Case study of a minibinder for a Flavobacteriales ABC transporter ATPase

The target was an ABC transporter ATPase from a Flavobacteriales bacterium.

Target sequence: MLVDFNTISDESRLWVYGSESNLTNDQQAVISSKISEYLKTWDYHKNPLTASLIIKEDRFIIIALDDSEFGVGGCSIDSLQRIIQELEQELSISLLNRLNIFFRIDNMIRCVSTLKLSEHANNETLFYDLTIQKKNELSNWLKPIEEGWCANFIQ

Starting binder sequence: MSKKTIEKVEKKVRNIDLLSDLLKVFVEVAKEEGNGGRSLRGHIIQAVEAIEKQAKQIKELIKND

Predicted structure:
Amino acid sequence: MLVDFNTISDESRLWVYGSESNLTNDQQAVISSKISEYLKTWDYHKNPLTASLIIKEDRFIIIALDDSEFGVGGCSIDSLQRIIQELEQELSISLLNRLNIFFRIDNMIRCVSTLKLSEHANNETLFYDLTIQKKNELSNWLKPIEEGWCANFIQ
Amino acid sequence: MSKKTIEKVEKKVRNIDLLSDLLKVFVEVAKEEGNGGRSLRGHIIQAVEAIEKQAKQIKELIKND
């Protein structure tokens, strides 16, 4: 069952995907339509799962699943990644590059490779932590690099 | 373990998982470079040190709980 993102439980499981470039309104419409169609098919032994989708800041695709009663299987997780890969090909965008780090400088979002992070950022630079897995972690997902997983890559 | 400690450990486990994936990518890039991956040595060491730090912090959280 597809619900509004504001109404889904704060304990919901999250998947976060970041686009290397800003998503146009047309791209966001395609992304929303394709993922929403897939989320409507999510079930656990024919019990519909409660899920949601939001696109934040023209960059971040956030998928939530209320897994309080039923979880999602590994096959459904693999299918979600496959759908993201299909969107990458259809729209010619990058959503799955594990090297990408997203940070905010001068009220703009910038994406750089982990391999070049120290050239573009420092310990105090605010970055988006895409590794969050619960909706209640969104309130603090923008944090200084020194507080995140990529702190060791700053020289 | 307290709920607060469990949440802290979960975050560090997620960090280790991500760092392991990055390490795999760094190794693959190193294989493709003709210079034995010399440019990736620093990044590989940084990823390993980050994993060690997360693992050490997990042990401390559990011991102090």
């Amino acid at each position: 069952m597809l619900v509004d993102f504001n109404t889904i439980s704060d304990e919901s499981r999250l998947w976060v995907y970041g686009s290397e470039s800003n998503l146009t309104n047309d791209q966001q419409a395609v992304i929303s339509s394709k993922i929403s169609e897939y989320l409507k098919t999510w079930d656990y032994h024919k019990n519909p799962l409660t899920a949601s989708l939001i696109i934040k800041e023209d960059r971040f695709i956030i998928i939530a699943l209320d897994d309080s009663e039923f979880g999602v299987g590994g096959c459904s997780i693999d299918s979600l990644q496959r759908i993201i890969q299909e969107l990458e090909q259809e729209l010619s965008i990058s959503l799955l590059n594990r090297l990408n780090i997203f940070f905010r400088i001068d009220n703009m979002i910038r994406c750089v490779s982990t391999l070049k992070l120290s050239e573009h950022a420092n310990n105090e630079t605010l970055f988006y932590d895409l590794t969050i897995q619960k909706k209640n972690e969104l309130s603090n997902w923008l944090k200084p690099i020194e507080e995140g997983w990529c702190a060791n890559f700053i020289q | 373990m307290s709920k607060k400690t469990i949440e802290k450990v979960e975050k560090k486990v997620r960090n280790i998982d991500l760092l392991s994936d990055l390490l795999k990518v760094f190794v693959e890039v190193a294989k493709e470079e003709g210079n034995g991956g010399r440019s990736l040595r620093g990044h590989i060491i940084q990823a390993v040190e980050a994993i060690e730090k997360q693992a050490k912090q997990i042990k401390e959280l559990i011991k102090n709980d």

Every structure and every verdict on binding here came from computation, not from experiment.

1. The first design made the change K11R on the binder's first helix, where the lysine only grazed target E137. Predicted affinity was essentially unchanged, and the starting sequence remained the template, the best design so far. Arginine also only grazed E137, so the swap added no useful contact, while binder N15 lost its packing on target W149.

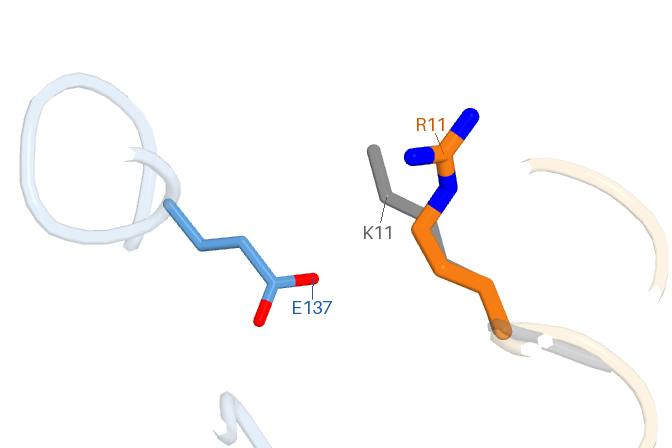
K11R near target E137, with the old side chain in gray, the new one in orange and the target in blue. Here and below, any dashes link polar atoms that lie close in one sampled model; a bond that most other predictions lack is treated as absent in the text.

2. Binder A47, on the second helix, rested against target F153 and was the site of the change A47E. Predicted binding was weaker, and the change was dropped. No reliable pose emerged, but a larger, charged side chain would plausibly fit poorly where a methyl group had met an aromatic ring.

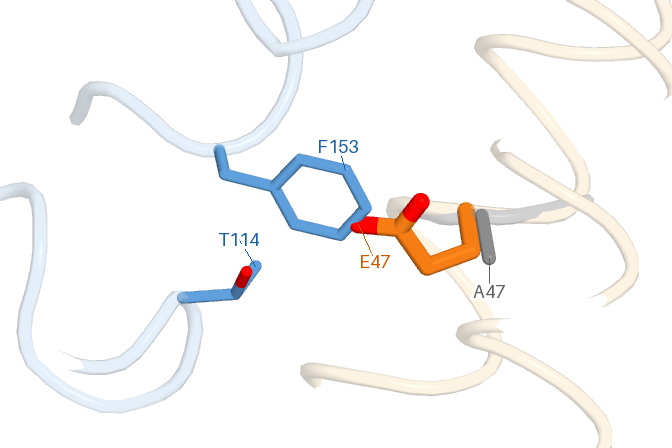
A47E, overlaid on the template's pose, with target T114 and F153.

3. The change L22K replaced a first-helix leucine that packed against target L99, W149 and F153. Predicted affinity fell, so leucine stayed. The complex could not be modelled with confidence. Lysine among three hydrophobic residues would probably have to give up water without gaining a partner for its charge.

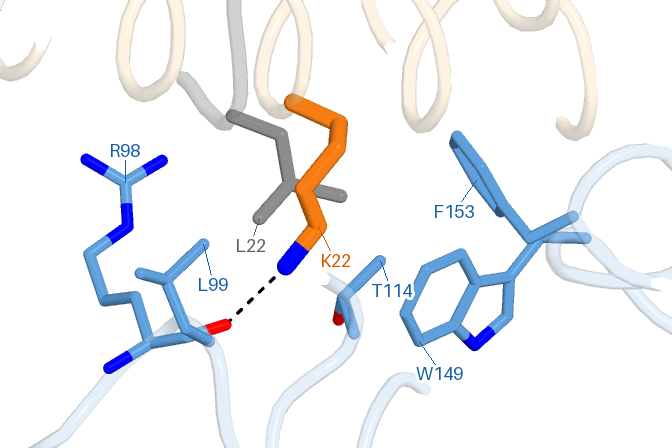
L22K with target R98, L99, T114, W149 and F153.

4. This design combined R14K, F26H and A50K. Binder R14 had packed on target Q133 and formed a salt bridge with E137; F26 had contacted target L99, L115 and F153; and A50 had touched target N152. The design was expected to be a weaker binder and was set aside. Its pose was uncertain. A more polar ring at position 26 may have suited the hydrophobic patch poorly, but the three effects could not be separated.

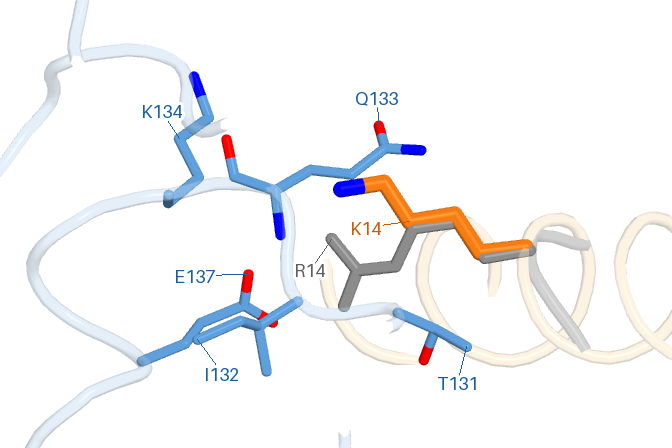
R14K, overlaid on the template's pose, with target T131, I132, Q133, K134 and E137.

5. Binder L18, which lay against target T131 and W149 from the first helix, underwent the change L18K. Predicted binding was much stronger, and this design became the template. Lysine kept both contacts and added a hydrogen bond to the backbone of target R98; the backbone of binder Q46 also gained one to target N152. The lysine probably served two purposes, its hydrocarbon stem packing as leucine had while its amino group reached a backbone carbonyl.

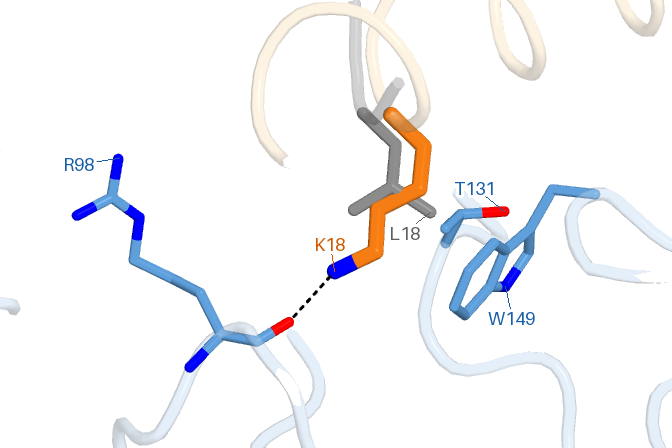
L18K with target R98, T131 and W149.

6. The change V25E altered a first-helix valine that touched target R98 and L99. Predicted affinity was lower, and valine was retained. Glutamate kept both contacts and made a salt bridge with R98, while the bond from the binder's Q46 backbone to target N152 disappeared. The ion pair may not have repaid the cost of placing a carboxylate beside hydrophobic L99.

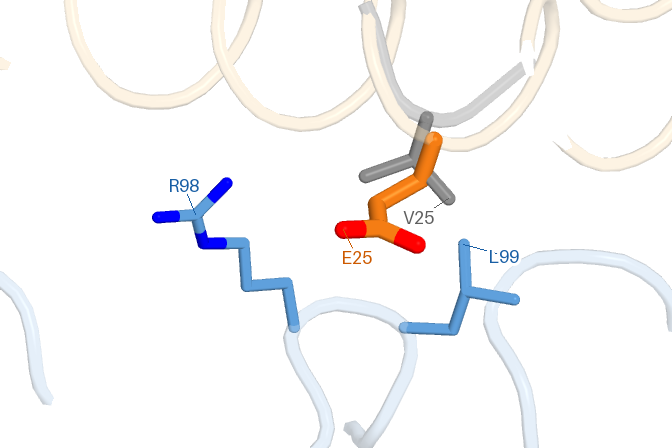
V25E with target R98 and L99.

7. On the second helix, binder H43 packed against target L115 and hydrogen-bonded to its backbone. With H43Y, predicted affinity fell sharply, and the template stood. The binder took a different pose, in which the tyrosine lay against target R98. The longer side chain probably could not reproduce the geometry of histidine's hydrogen bond.

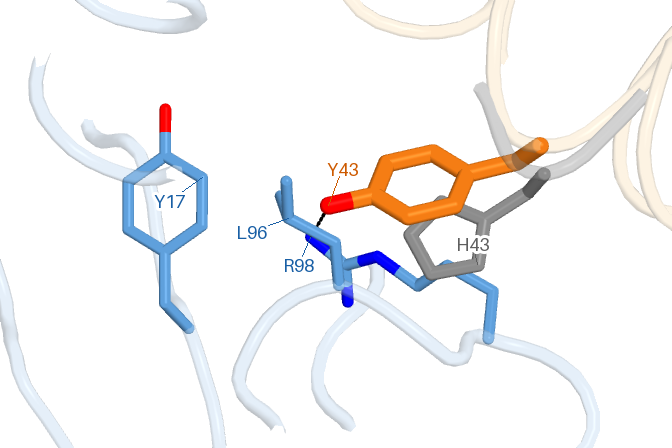
H43Y with target Y17, L96 and R98, the earlier binder being overlaid on the new pose.

8. The change K11E reversed the charge of a binder residue that had no consistent target contact in this template. Predicted binding was about as strong as before, and the change was not kept. Glutamate formed a salt bridge with target K143, while the binder's Q46 backbone lost its bond to target N152. An ion pair at the edge of an interface competes with water, which may explain why this one brought no clear gain.

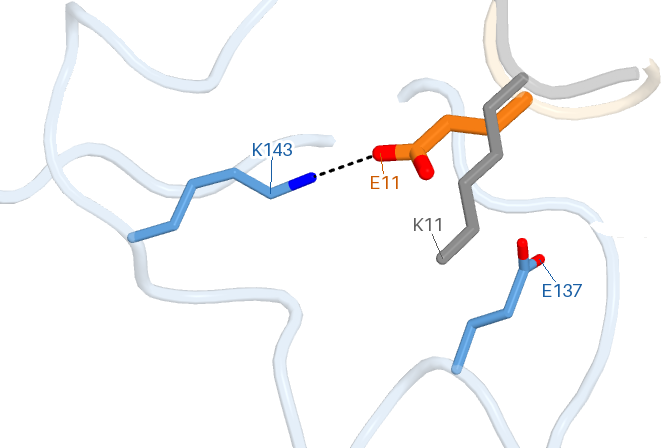
K11E with target E137 and K143.

9. V25E, E28Q and L40T were made together. Binder V25 had packed on target R98 and L99, E28 had brushed R98, and L40, on the second helix, had rested on target L115. Predicted binding was much weaker, and none was carried forward. E25 again paired with R98, but Q28 and T40 had no lasting contacts. New packing of binder D21 on target R98 and binder F26 on target T114 did not compensate. The drop exceeded that for V25E alone, suggesting a further cost from one or both of the other changes.

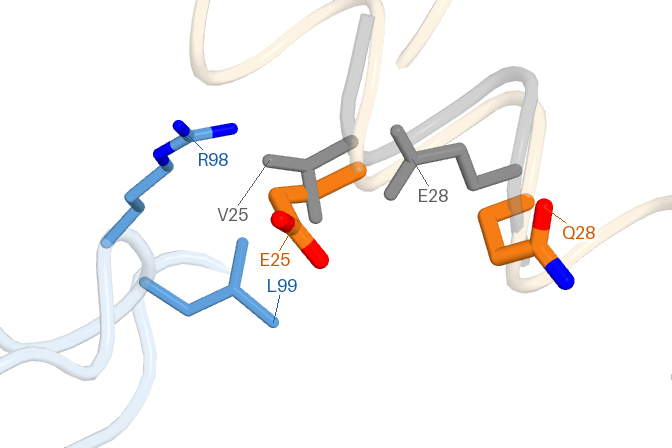
V25E and E28Q with target R98 and L99.

10. The change A50G removed the methyl group with which this second-helix residue packed on target N152. Predicted affinity rose, making this design the new template. Glycine scarcely touched N152, and the bond from the binder's Q46 backbone to that residue was lost. The contacts did not explain the gain. Slight crowding may have been relieved, although glycine usually costs a helix some stability.

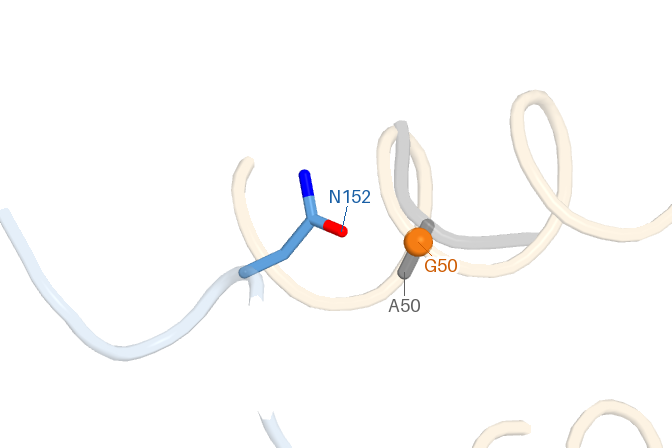
A50G with target N152.

11. V25E was made on the template now carrying G50, where the binder's valine still touched target R98 and L99. Predicted binding was weaker, so valine stayed. Glutamate packed and formed a salt bridge with R98 but no longer met L99. As in design 6, a small nonpolar side chain appeared to suit this site better than a charged one.

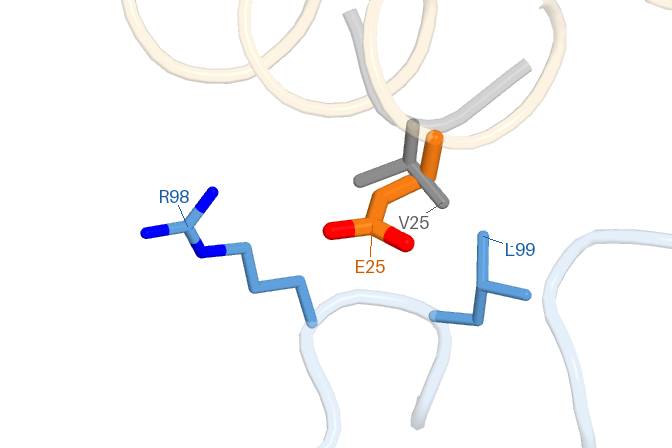
V25E with target R98 and L99.

12. Binder K63, near the end of the second helix, had no regular contact with the target and received the change K63E. Predicted affinity held about level, and the template was left as it was. Glutamate made no contact either, so the charge at this distant site seemed to matter little.

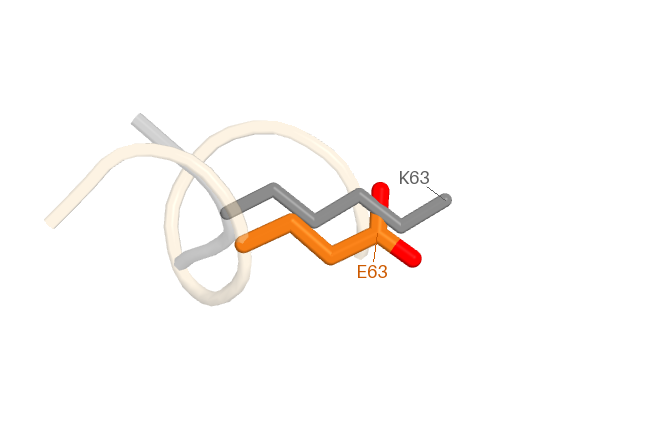
K63E, with no target residue near enough to be drawn.

13. This design brought together K18A, K24P and L40I. Binder K18 had bonded to the backbone of target R98 and packed on T131 and W149; K24 had grazed target R98; and L40 had packed on target L115. The result was expected to be a weaker binder and was discarded. A18 retained only W149, P24 had no stable contact, and I40 hardly reached L115. Binder L22 gained packing on target R98 as binder V25 lost it, and binder R14 lost a hydrogen bond to the backbone of target T131. Removing lysine's bond and putting proline inside a helix were both plausible costs, but neither was isolated.

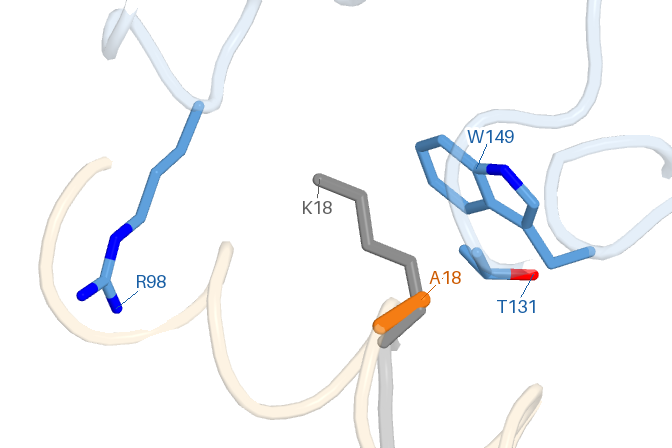
K18A with target R98, T131 and W149.

14. L22K was made on the current template, whose leucine still sat against target L99, W149 and F153. Predicted affinity was far lower, and the change was rejected. As in design 3, there was no dependable pose, consistent with a hydrophobic site that could not accommodate a charge.

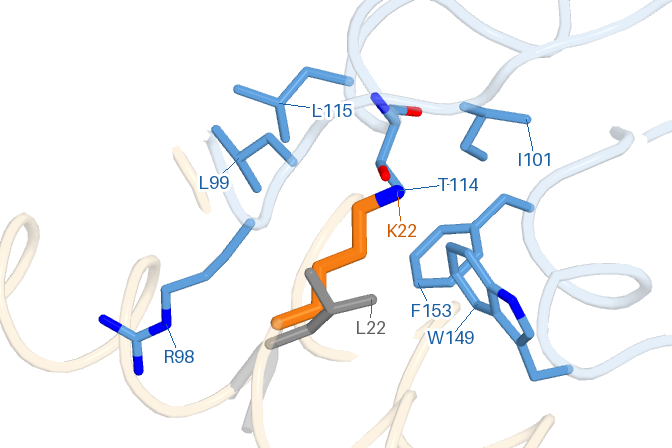
L22K, overlaid on the template's pose, with target R98, L99, I101, T114, L115, W149 and F153.

15. The change R14K was made alone. This first-helix arginine had bonded to the backbone of target T131, packed on Q133 and formed a salt bridge with E137. Predicted binding was much weaker, so arginine was kept. Lysine preserved only the salt bridge, and binder A47 lost contact with target F153. Positive charge was apparently not enough: arginine's broad guanidinium group can serve several partners at once.

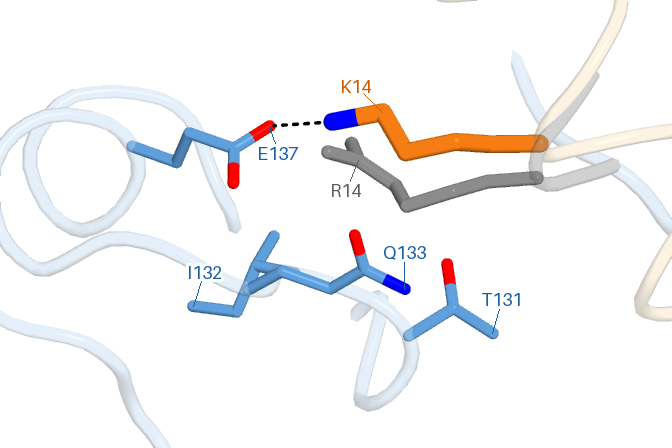
R14K with target T131, I132, Q133 and E137.

16. K11E, V29M and Q54N were combined. Binder K11 had lightly touched target E137, while V29 on the first helix and Q54 on the second had no persistent contacts. Predicted affinity was higher, and all three changes entered the template. E11 formed a salt bridge with target K143, M29 brushed target L99 and L115, and N54 stayed clear. Binder R14 gained packing on target I132, while binder L40 lost it on target L115. Methionine may have extended the hydrophobic contact, but no single change could be credited, and K11E alone had been neutral on an earlier template.

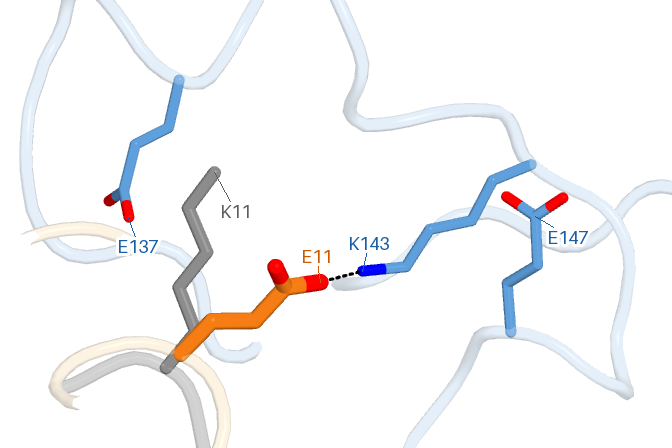
K11E with target E137, K143 and E147.

17. The changes in this design were E11Q, N15R and E49D. Binder E11 had paired with target K143, N15 had packed on target W149, and E49 had just reached target N152. Predicted affinity fell steeply, and the template was retained. No trustworthy pose was obtained. Position 11 had tolerated either charge, so suspicion fell more on the other changes, such as the bulky arginine beside W149, though neither was tested alone.

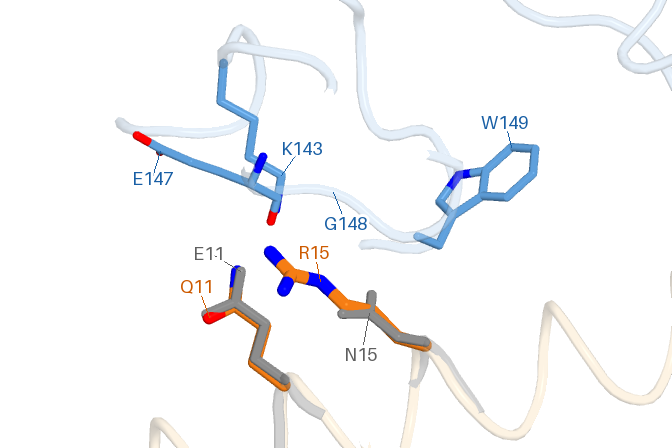
N15R and E11Q, overlaid on the template's pose, with target K143, E147, G148 and W149.

18. The change H43F replaced the binder histidine that packed on target L115 and bonded to its backbone. This design was expected to be a much weaker binder, and histidine stayed. The binder could not be placed with confidence. Phenylalanine cannot make that hydrogen bond, and together with H43Y the result suggested that an aromatic ring alone was insufficient.

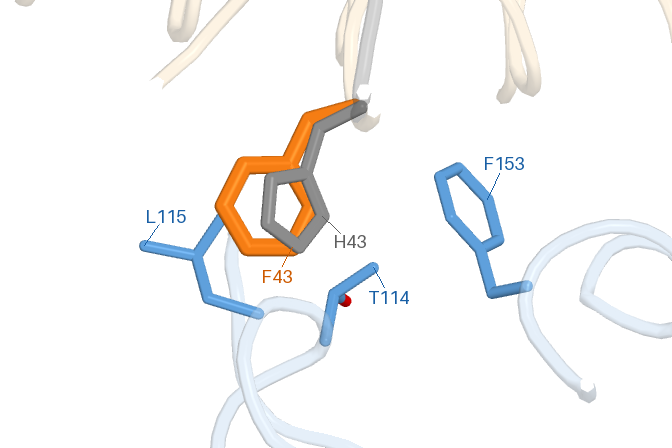
H43F, overlaid on the template's pose, with target T114, L115 and F153.

The best design overall was design 16, which differed from the start by K11E, L18K, V29M, A50G and Q54N. Its interface was modelled with confidence, and its predicted binding was much stronger than that of the starting design.

Final binder sequence: MSKKTIEKVEEKVRNIDKLSDLLKVFVEMAKEEGNGGRSLRGHIIQAVEGIEKNAKQIKELIKND

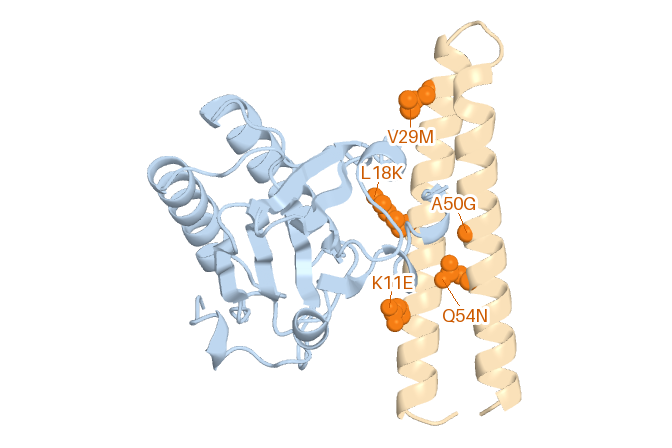
The final complex, with the target in pale blue, the binder in pale orange and the side chains that differ from the start as orange spheres.

The predictions favored a nonpolar core of binder L19, L22, V25, F26 and A47 over target L99, L115, W149 and F153. Single changes supported leucine at 22, valine at 25 and alanine at 47; the case for L19 and F26 rested mainly on their contacts. Around this core, the predictions favored polar side chains able to bond to the target's backbone: binder R14 to T131, alongside its salt bridge with E137, K18 to R98, and H43 to L115. Glycine was preferred to alanine at binder position 50. Binder N15 on target W149, Q46 on target N152, and the salt bridges from binder E11 and D21 to target K143 and R98 completed the interface, though their individual worth was not established.

The predictions disfavored lysine at binder positions 14 and 22, glutamate at 25 and 47, and larger aromatic rings at 43. An added salt bridge did not by itself raise predicted affinity; the largest gain came from a side chain that kept its packing and added a hydrogen bond to the target's backbone.